Editing a minibinder against a stress-response A/B barrel protein

The surface covered by this binder was formed mainly by two helical stretches of the target, one rich in charged and polar side chains, the other offering proline, valine and phenylalanine. The target was a stress-response A/B barrel domain-containing protein from Acidobacteriota, possibly just one domain of it. All structures and outcomes here were predicted by a model, and none was measured in an experiment.

The target sequence: MLLHLVCFKYKPETDAAARTQHRERLAALKTLDGVIDLKVGEDVVRSPRSYDTGLMITFPDRAALDAYAKNPQHVPVAQFGVSLSEHIVSVDFQI

The starting minibinder, 88 residues long: HSSSSISRKELEEYIQGFIDLSVHILDSYIAKGKDLDAFIKQSRKEFREFIKYILADSTNPDYFKYAKEREKELLRSLRRKKREAKAA

At the outset, the binder's first helix ran from target P72 and V75 across to E24, R25 and A28. Its second helix reached from target A17 and Q21 to P76, Q79 and F80. Each mutant was made from the best design so far and compared with it.

I25V with S28K, both in the first helix, outperformed the starting design in silico by a wide margin. The smaller valine stayed against target R25 but traded A28 for E24. The lysine grazed target E24, A27 and A28, where serine had made no lasting contact. Nearby, binder Y29 gained a hydrogen bond to the backbone of target Q21, and binder K32 paired with E24. The helix may have settled more snugly, though neither edit could be credited alone. Both were carried forward.

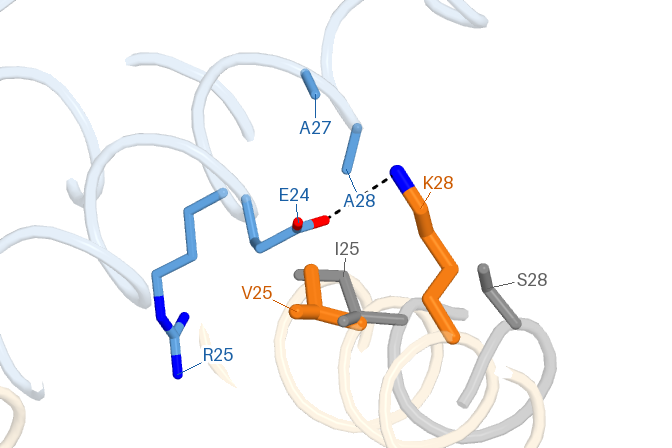
I25V and S28K beside target E24, R25, A27 and A28, with old side chains in gray, new ones in orange and target residues in blue. Each close-up shows one of several predicted models, with close polar atoms joined by dashes; only those that persist from model to model count as bonds in the text.

E13R with Y14M, earlier in that helix, had a negative predicted effect. The glutamate had rested against target P72, which arginine only brushed. Methionine kept the tyrosine's contacts with target P72 and V75, but a flexible chain may cover a proline less well than a flat ring does.

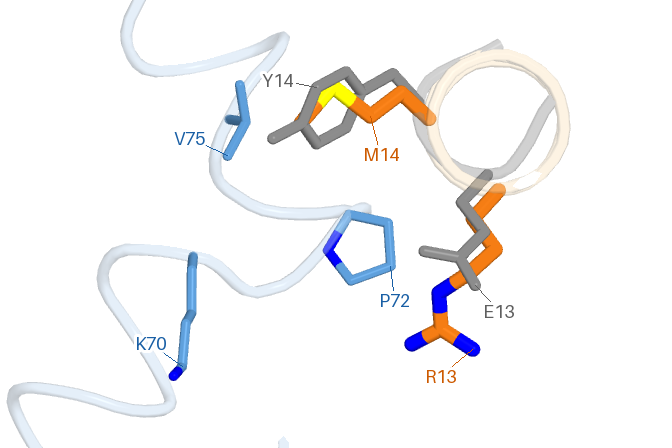
E13R and Y14M near target K70, P72 and V75.

F39W with E46R, in the second helix, was far inferior by the score. Binder F39 had lain against target Q21 and made a backbone hydrogen bond with it, while E46 had touched target F80 and hydrogen-bonded to S83. The mutant could not be placed reliably, so crowding by tryptophan, or repulsion between the new arginine and target R25, remained conjecture.

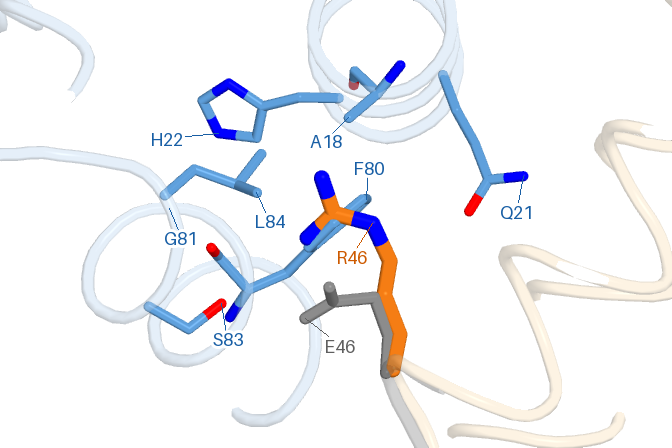
E46R laid onto the earlier design's pose, near target Q21, F80, S83 and L84.

F39Q with Q42S underperformed heavily in silico. Both original side chains had leaned on target Q21, and Q42 also on A18. No dependable arrangement emerged for the mutant. Removing a ring and shortening its neighbor plausibly took support from this end of the second helix.

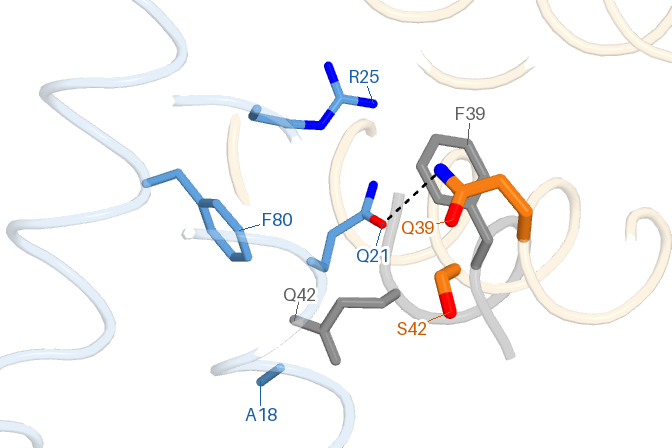
F39Q and Q42S with target A18, Q21, R25 and F80.

H24K in the first helix, with K34Y in the following loop, was superior by the score. Histidine had sat against target A28, whereas the longer lysine hydrogen-bonded to T31. Tyrosine only skimmed target E24, which lost its salt bridges to binder K34 and K32 but gained closer contact with K28. Reaching T31 may have helped, although the edits were not tested separately. This mutant became the best design so far.

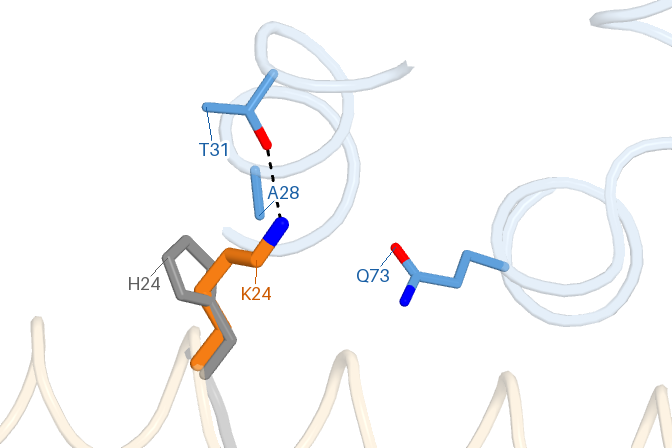
H24K beside target A28, T31 and Q73.

For F50W with Y53H, in the second helix, the predicted effect was negative. Phenylalanine had covered target V75, P76 and Q79. Tryptophan kept P76 and hydrogen-bonded to Q79 but left V75, while histidine lost the tyrosine's contact with Q79. The new hydrogen bond apparently did not repay the lost packing.

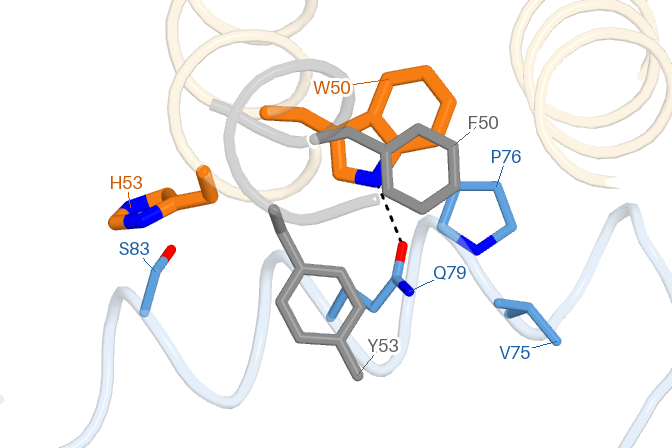
F50W and Y53H with target V75, P76, Q79 and S83.

F18W with F50W, enlarging a ring on each of the two helices, underperformed in silico. Binder position 18 spread from target P76 onto R25 and F80, and W50 reached F80 while again leaving V75. Binder S43 lost its hydrogen bond to target R25, suggesting that the bigger rings disturbed the fit around them.

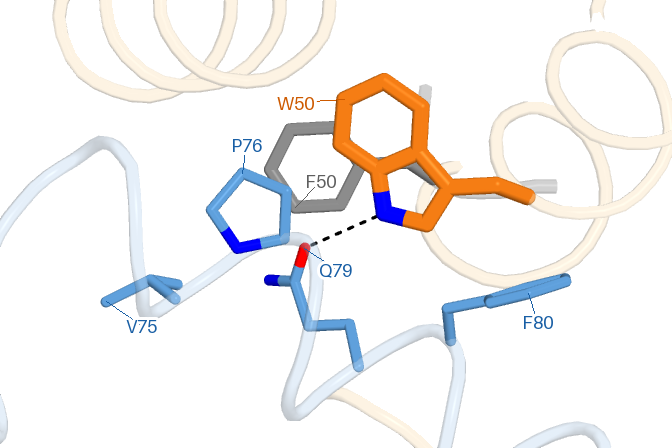
F50W among target V75, P76, Q79 and F80.

E46D alone had a strongly negative predicted effect. Aspartate, one methylene shorter than glutamate, kept the contact with target F80 and even formed a salt bridge with R25. The contacts did not explain the loss, but keeping the negative charge was evidently not enough.

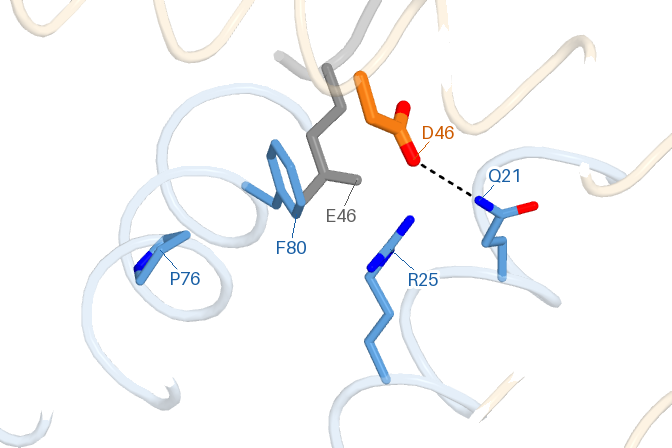
E46D with target Q21, R25, P76 and F80.

Y53H alone came out about level by the score. Like tyrosine, histidine lay against target Q79, and it added a hydrogen bond there. Either ring seemed acceptable beside that polar side chain, and the best design so far kept its tyrosine.

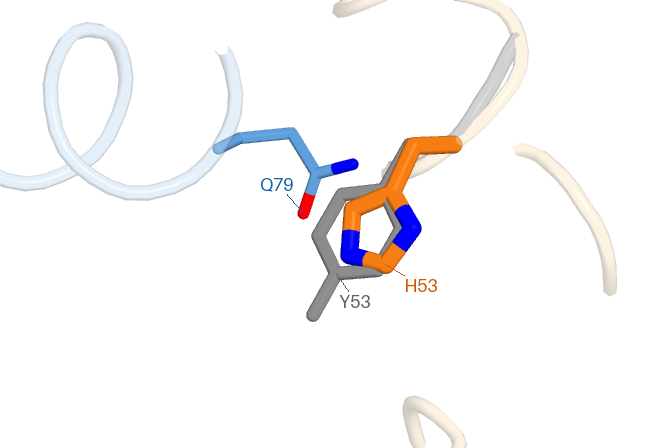
Y53H beside target Q79.

S22D, in the first helix, was inferior by the score. The serine's hydrogen bond to target R25 became a salt bridge, and binder L21 lost touch with that arginine. A carboxylate is costly to strip of water, which may have outweighed the charge pairing.

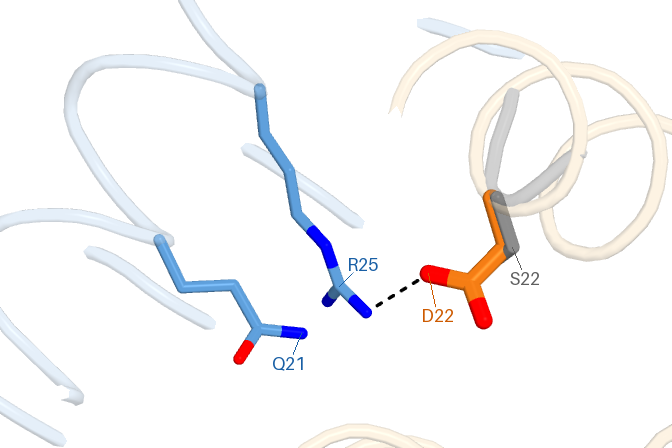
S22D near target Q21 and R25.

V25I with E46Y greatly underperformed in silico. The restored isoleucine regained target A28, and tyrosine touched Q21 as well as F80. Binder Q42 no longer nestled against either Q21 or F80, though it gained a hydrogen bond to Q21. Extra bulk at either edited position may have unsettled the fit.

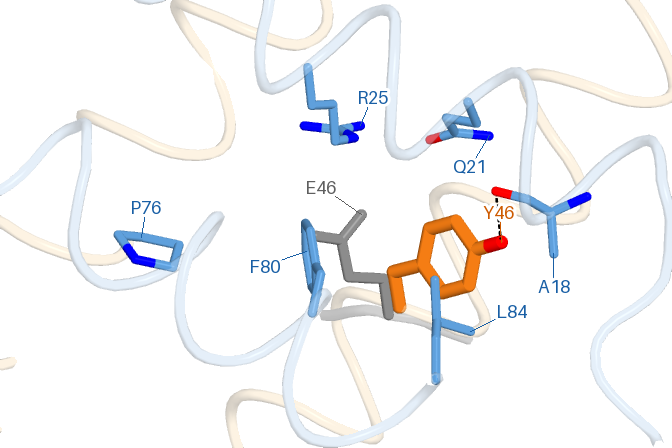
E46Y among target Q21, R25, F80 and L84.

Combining E46D with Y53H gave a mutant far inferior by the score. Aspartate added a hydrogen bond to target Q21 and a salt bridge with R25, while histidine hydrogen-bonded to Q79 and reached V82. Binder F50, however, slipped off target V75. Given the two single mutants, E46D was the likely cause.

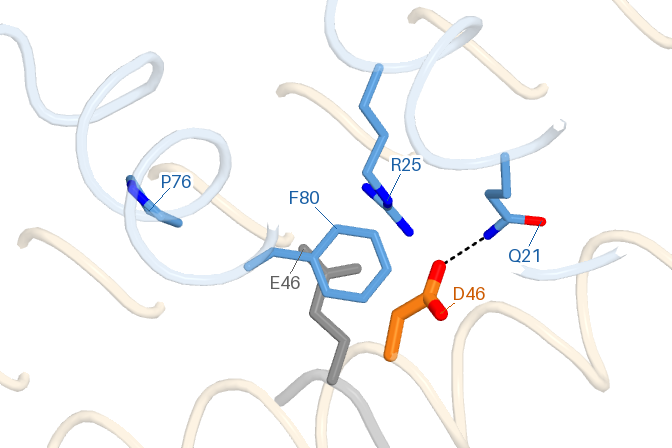
E46D near target Q21, R25, P76 and F80.

L21I, in the first helix, had a positive predicted effect. Leucine had touched target R25, A28 and L29. Isoleucine kept R25 and A28 and exchanged L29 for Q73 and V77, so it spanned both stretches of the site. Branching closer to the backbone probably suited the space between them. The edit was carried forward.

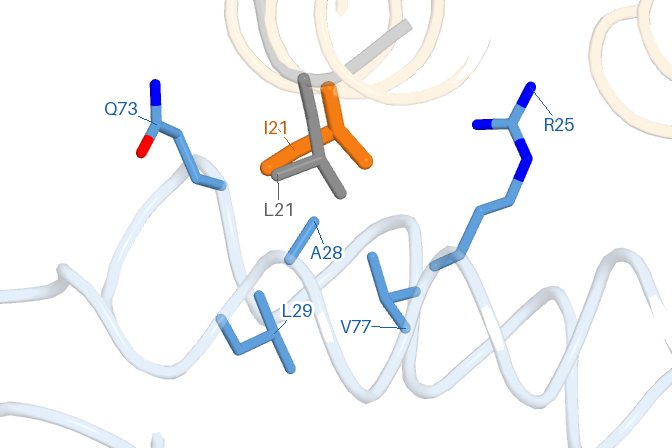
L21I among target R25, A28, L29, Q73 and V77.

S22D with F50W underperformed the new best design so far by a large margin in silico. Aspartate again replaced a hydrogen bond to target R25 with a salt bridge, and tryptophan gave up V75 while hydrogen-bonding to Q79. Binder Y29 and S43 lost their hydrogen bonds to target Q21, and S43 also to R25, so damage to this polar network may have contributed.

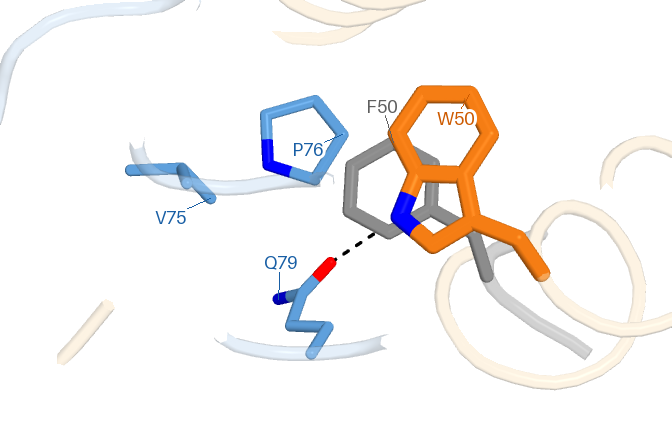
F50W beside target V75, P76 and Q79.

E49R with F50W, neighbors in the second helix, proved inferior by the score. Glutamate had scarcely reached target S83, whereas arginine settled against L84. Tryptophan once more left target V75, and binder E46 lost its hydrogen bond to S83. The new contact seemingly could not offset those losses.

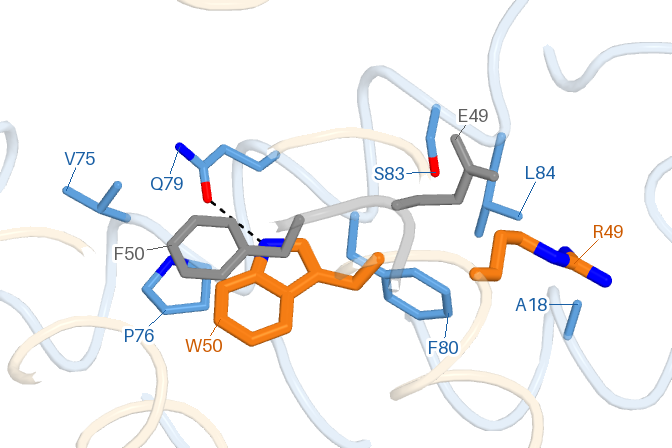
E49R and F50W with target V75, P76, Q79, S83 and L84.

The predicted effect of F18W with Y53H was strongly negative. Phenylalanine had touched target R25 and P76, but tryptophan kept only R25, and the binder moved on the target. Histidine now lay against V75 and P76 while hydrogen-bonding to Q79, and binder E13, Y14 and I21 lost target P72, V75 and Q73, respectively. Since Y53H had been neutral in an earlier design, the tryptophan was the likelier cause.

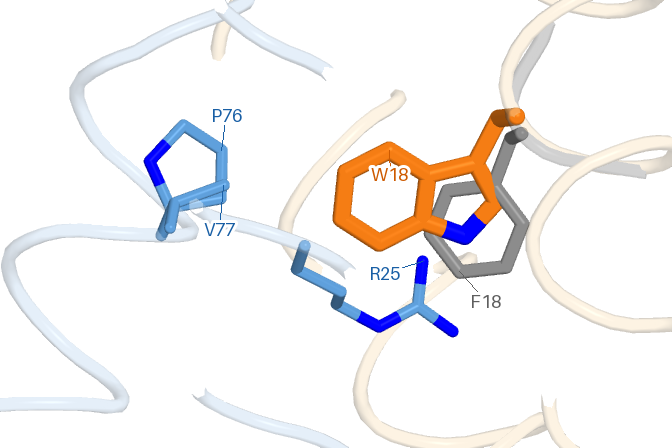
F18W near target R25, P76 and V77, with the old binder laid onto the new pose.

F18W with F64R was far inferior by the score. Tryptophan added target F80 to R25 and P76, but binder Y29 and S43 lost hydrogen bonds to target Q21, as did E46 to S83. Position 64, in the third helix, had no stable contact with the target before or after, so any harm from arginine may have come through the binder's own fold.

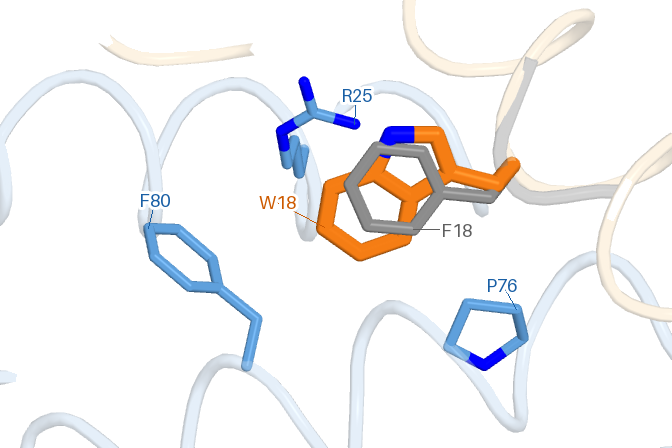
F18W with target R25, P76 and F80.

E46D with F50S underperformed severely in silico. Glutamate had engaged target F80 and S83, and phenylalanine had covered V75, P76 and Q79. With both shortened, the model found no trustworthy placement, perhaps because the second helix had lost too much of its footing.

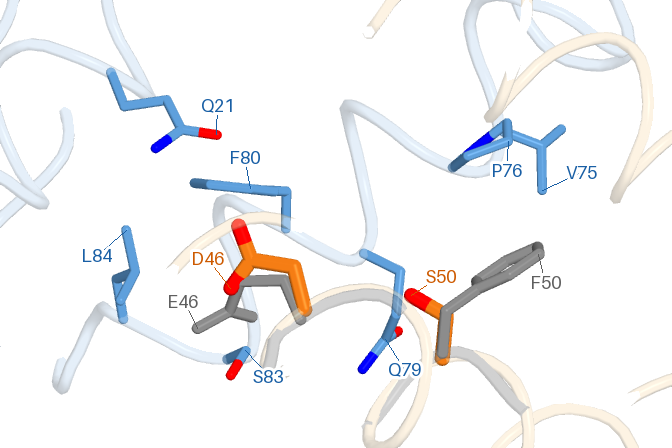
E46D and F50S laid onto the earlier design's pose, near target V75, P76, Q79, F80 and S83.

E46D alone, now in the design carrying I21, had a large negative predicted effect. Glutamate had rested on target F80 and hydrogen-bonded to S83, whereas the aspartate mutant's position on the target was uncertain. This again suggested that side-chain length mattered here.

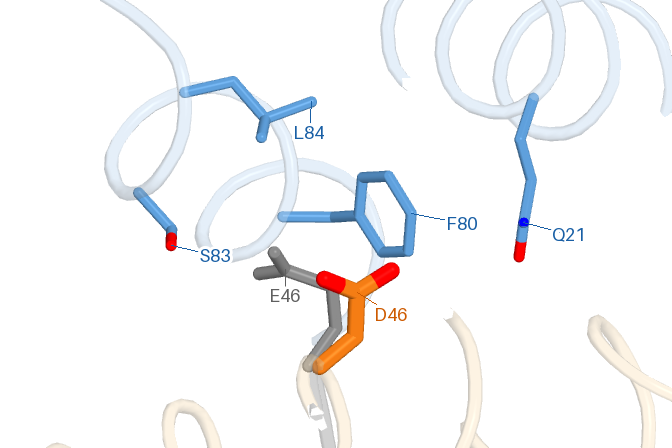
E46D laid onto the earlier design's pose, near target Q21, F80, S83 and L84.

The best design overall carried L21I, H24K, I25V, S28K and K34Y. It far outperformed the start in silico, and its interface was predicted with confidence.

Its sequence: HSSSSISRKELEEYIQGFIDISVKVLDKYIAKGYDLDAFIKQSRKEFREFIKYILADSTNPDYFKYAKEREKELLRSLRRKKREAKAA

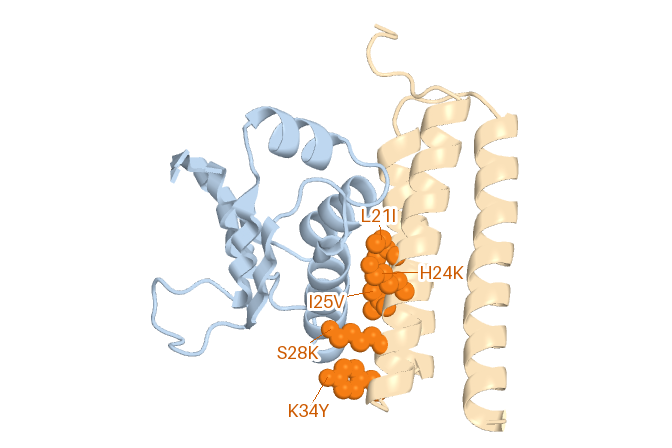
The whole final complex, with the target in pale blue, the binder in pale orange and side chains that differ from the start as orange spheres.

So what did this target want from a binder? Along the first helix, the predictions favored compact, branched hydrophobic side chains: I21 bridging target R25 and A28 to Q73 and V77, and V25 against E24 and R25. Beside them they favored lysines, with K24 reaching target T31 and K28 pairing with E24. Of the retained edits, only L21I was tested alone.

Elsewhere, the predictions favored keeping what was there: binder Y14, F18 and F50 as aromatic cover for target P72, V75 and P76, the small neutral S22 and S43 as hydrogen-bond partners for R25, and Y29, F39 and Q42 around Q21. They particularly favored glutamate at binder position 46, beside target F80 and S83, while position 53 tolerated tyrosine or histidine.

The predictions argued against aspartate at binder position 22 or 46, even when it made a salt bridge with target R25. Every mutant with tryptophan at 18, 39 or 50, or with arginine or tyrosine at 46, also underperformed, though each carried a second edit. On this surface, predicted binding seemed to depend more on side chains of suitable length and shape than on added bulk or extra salt bridges.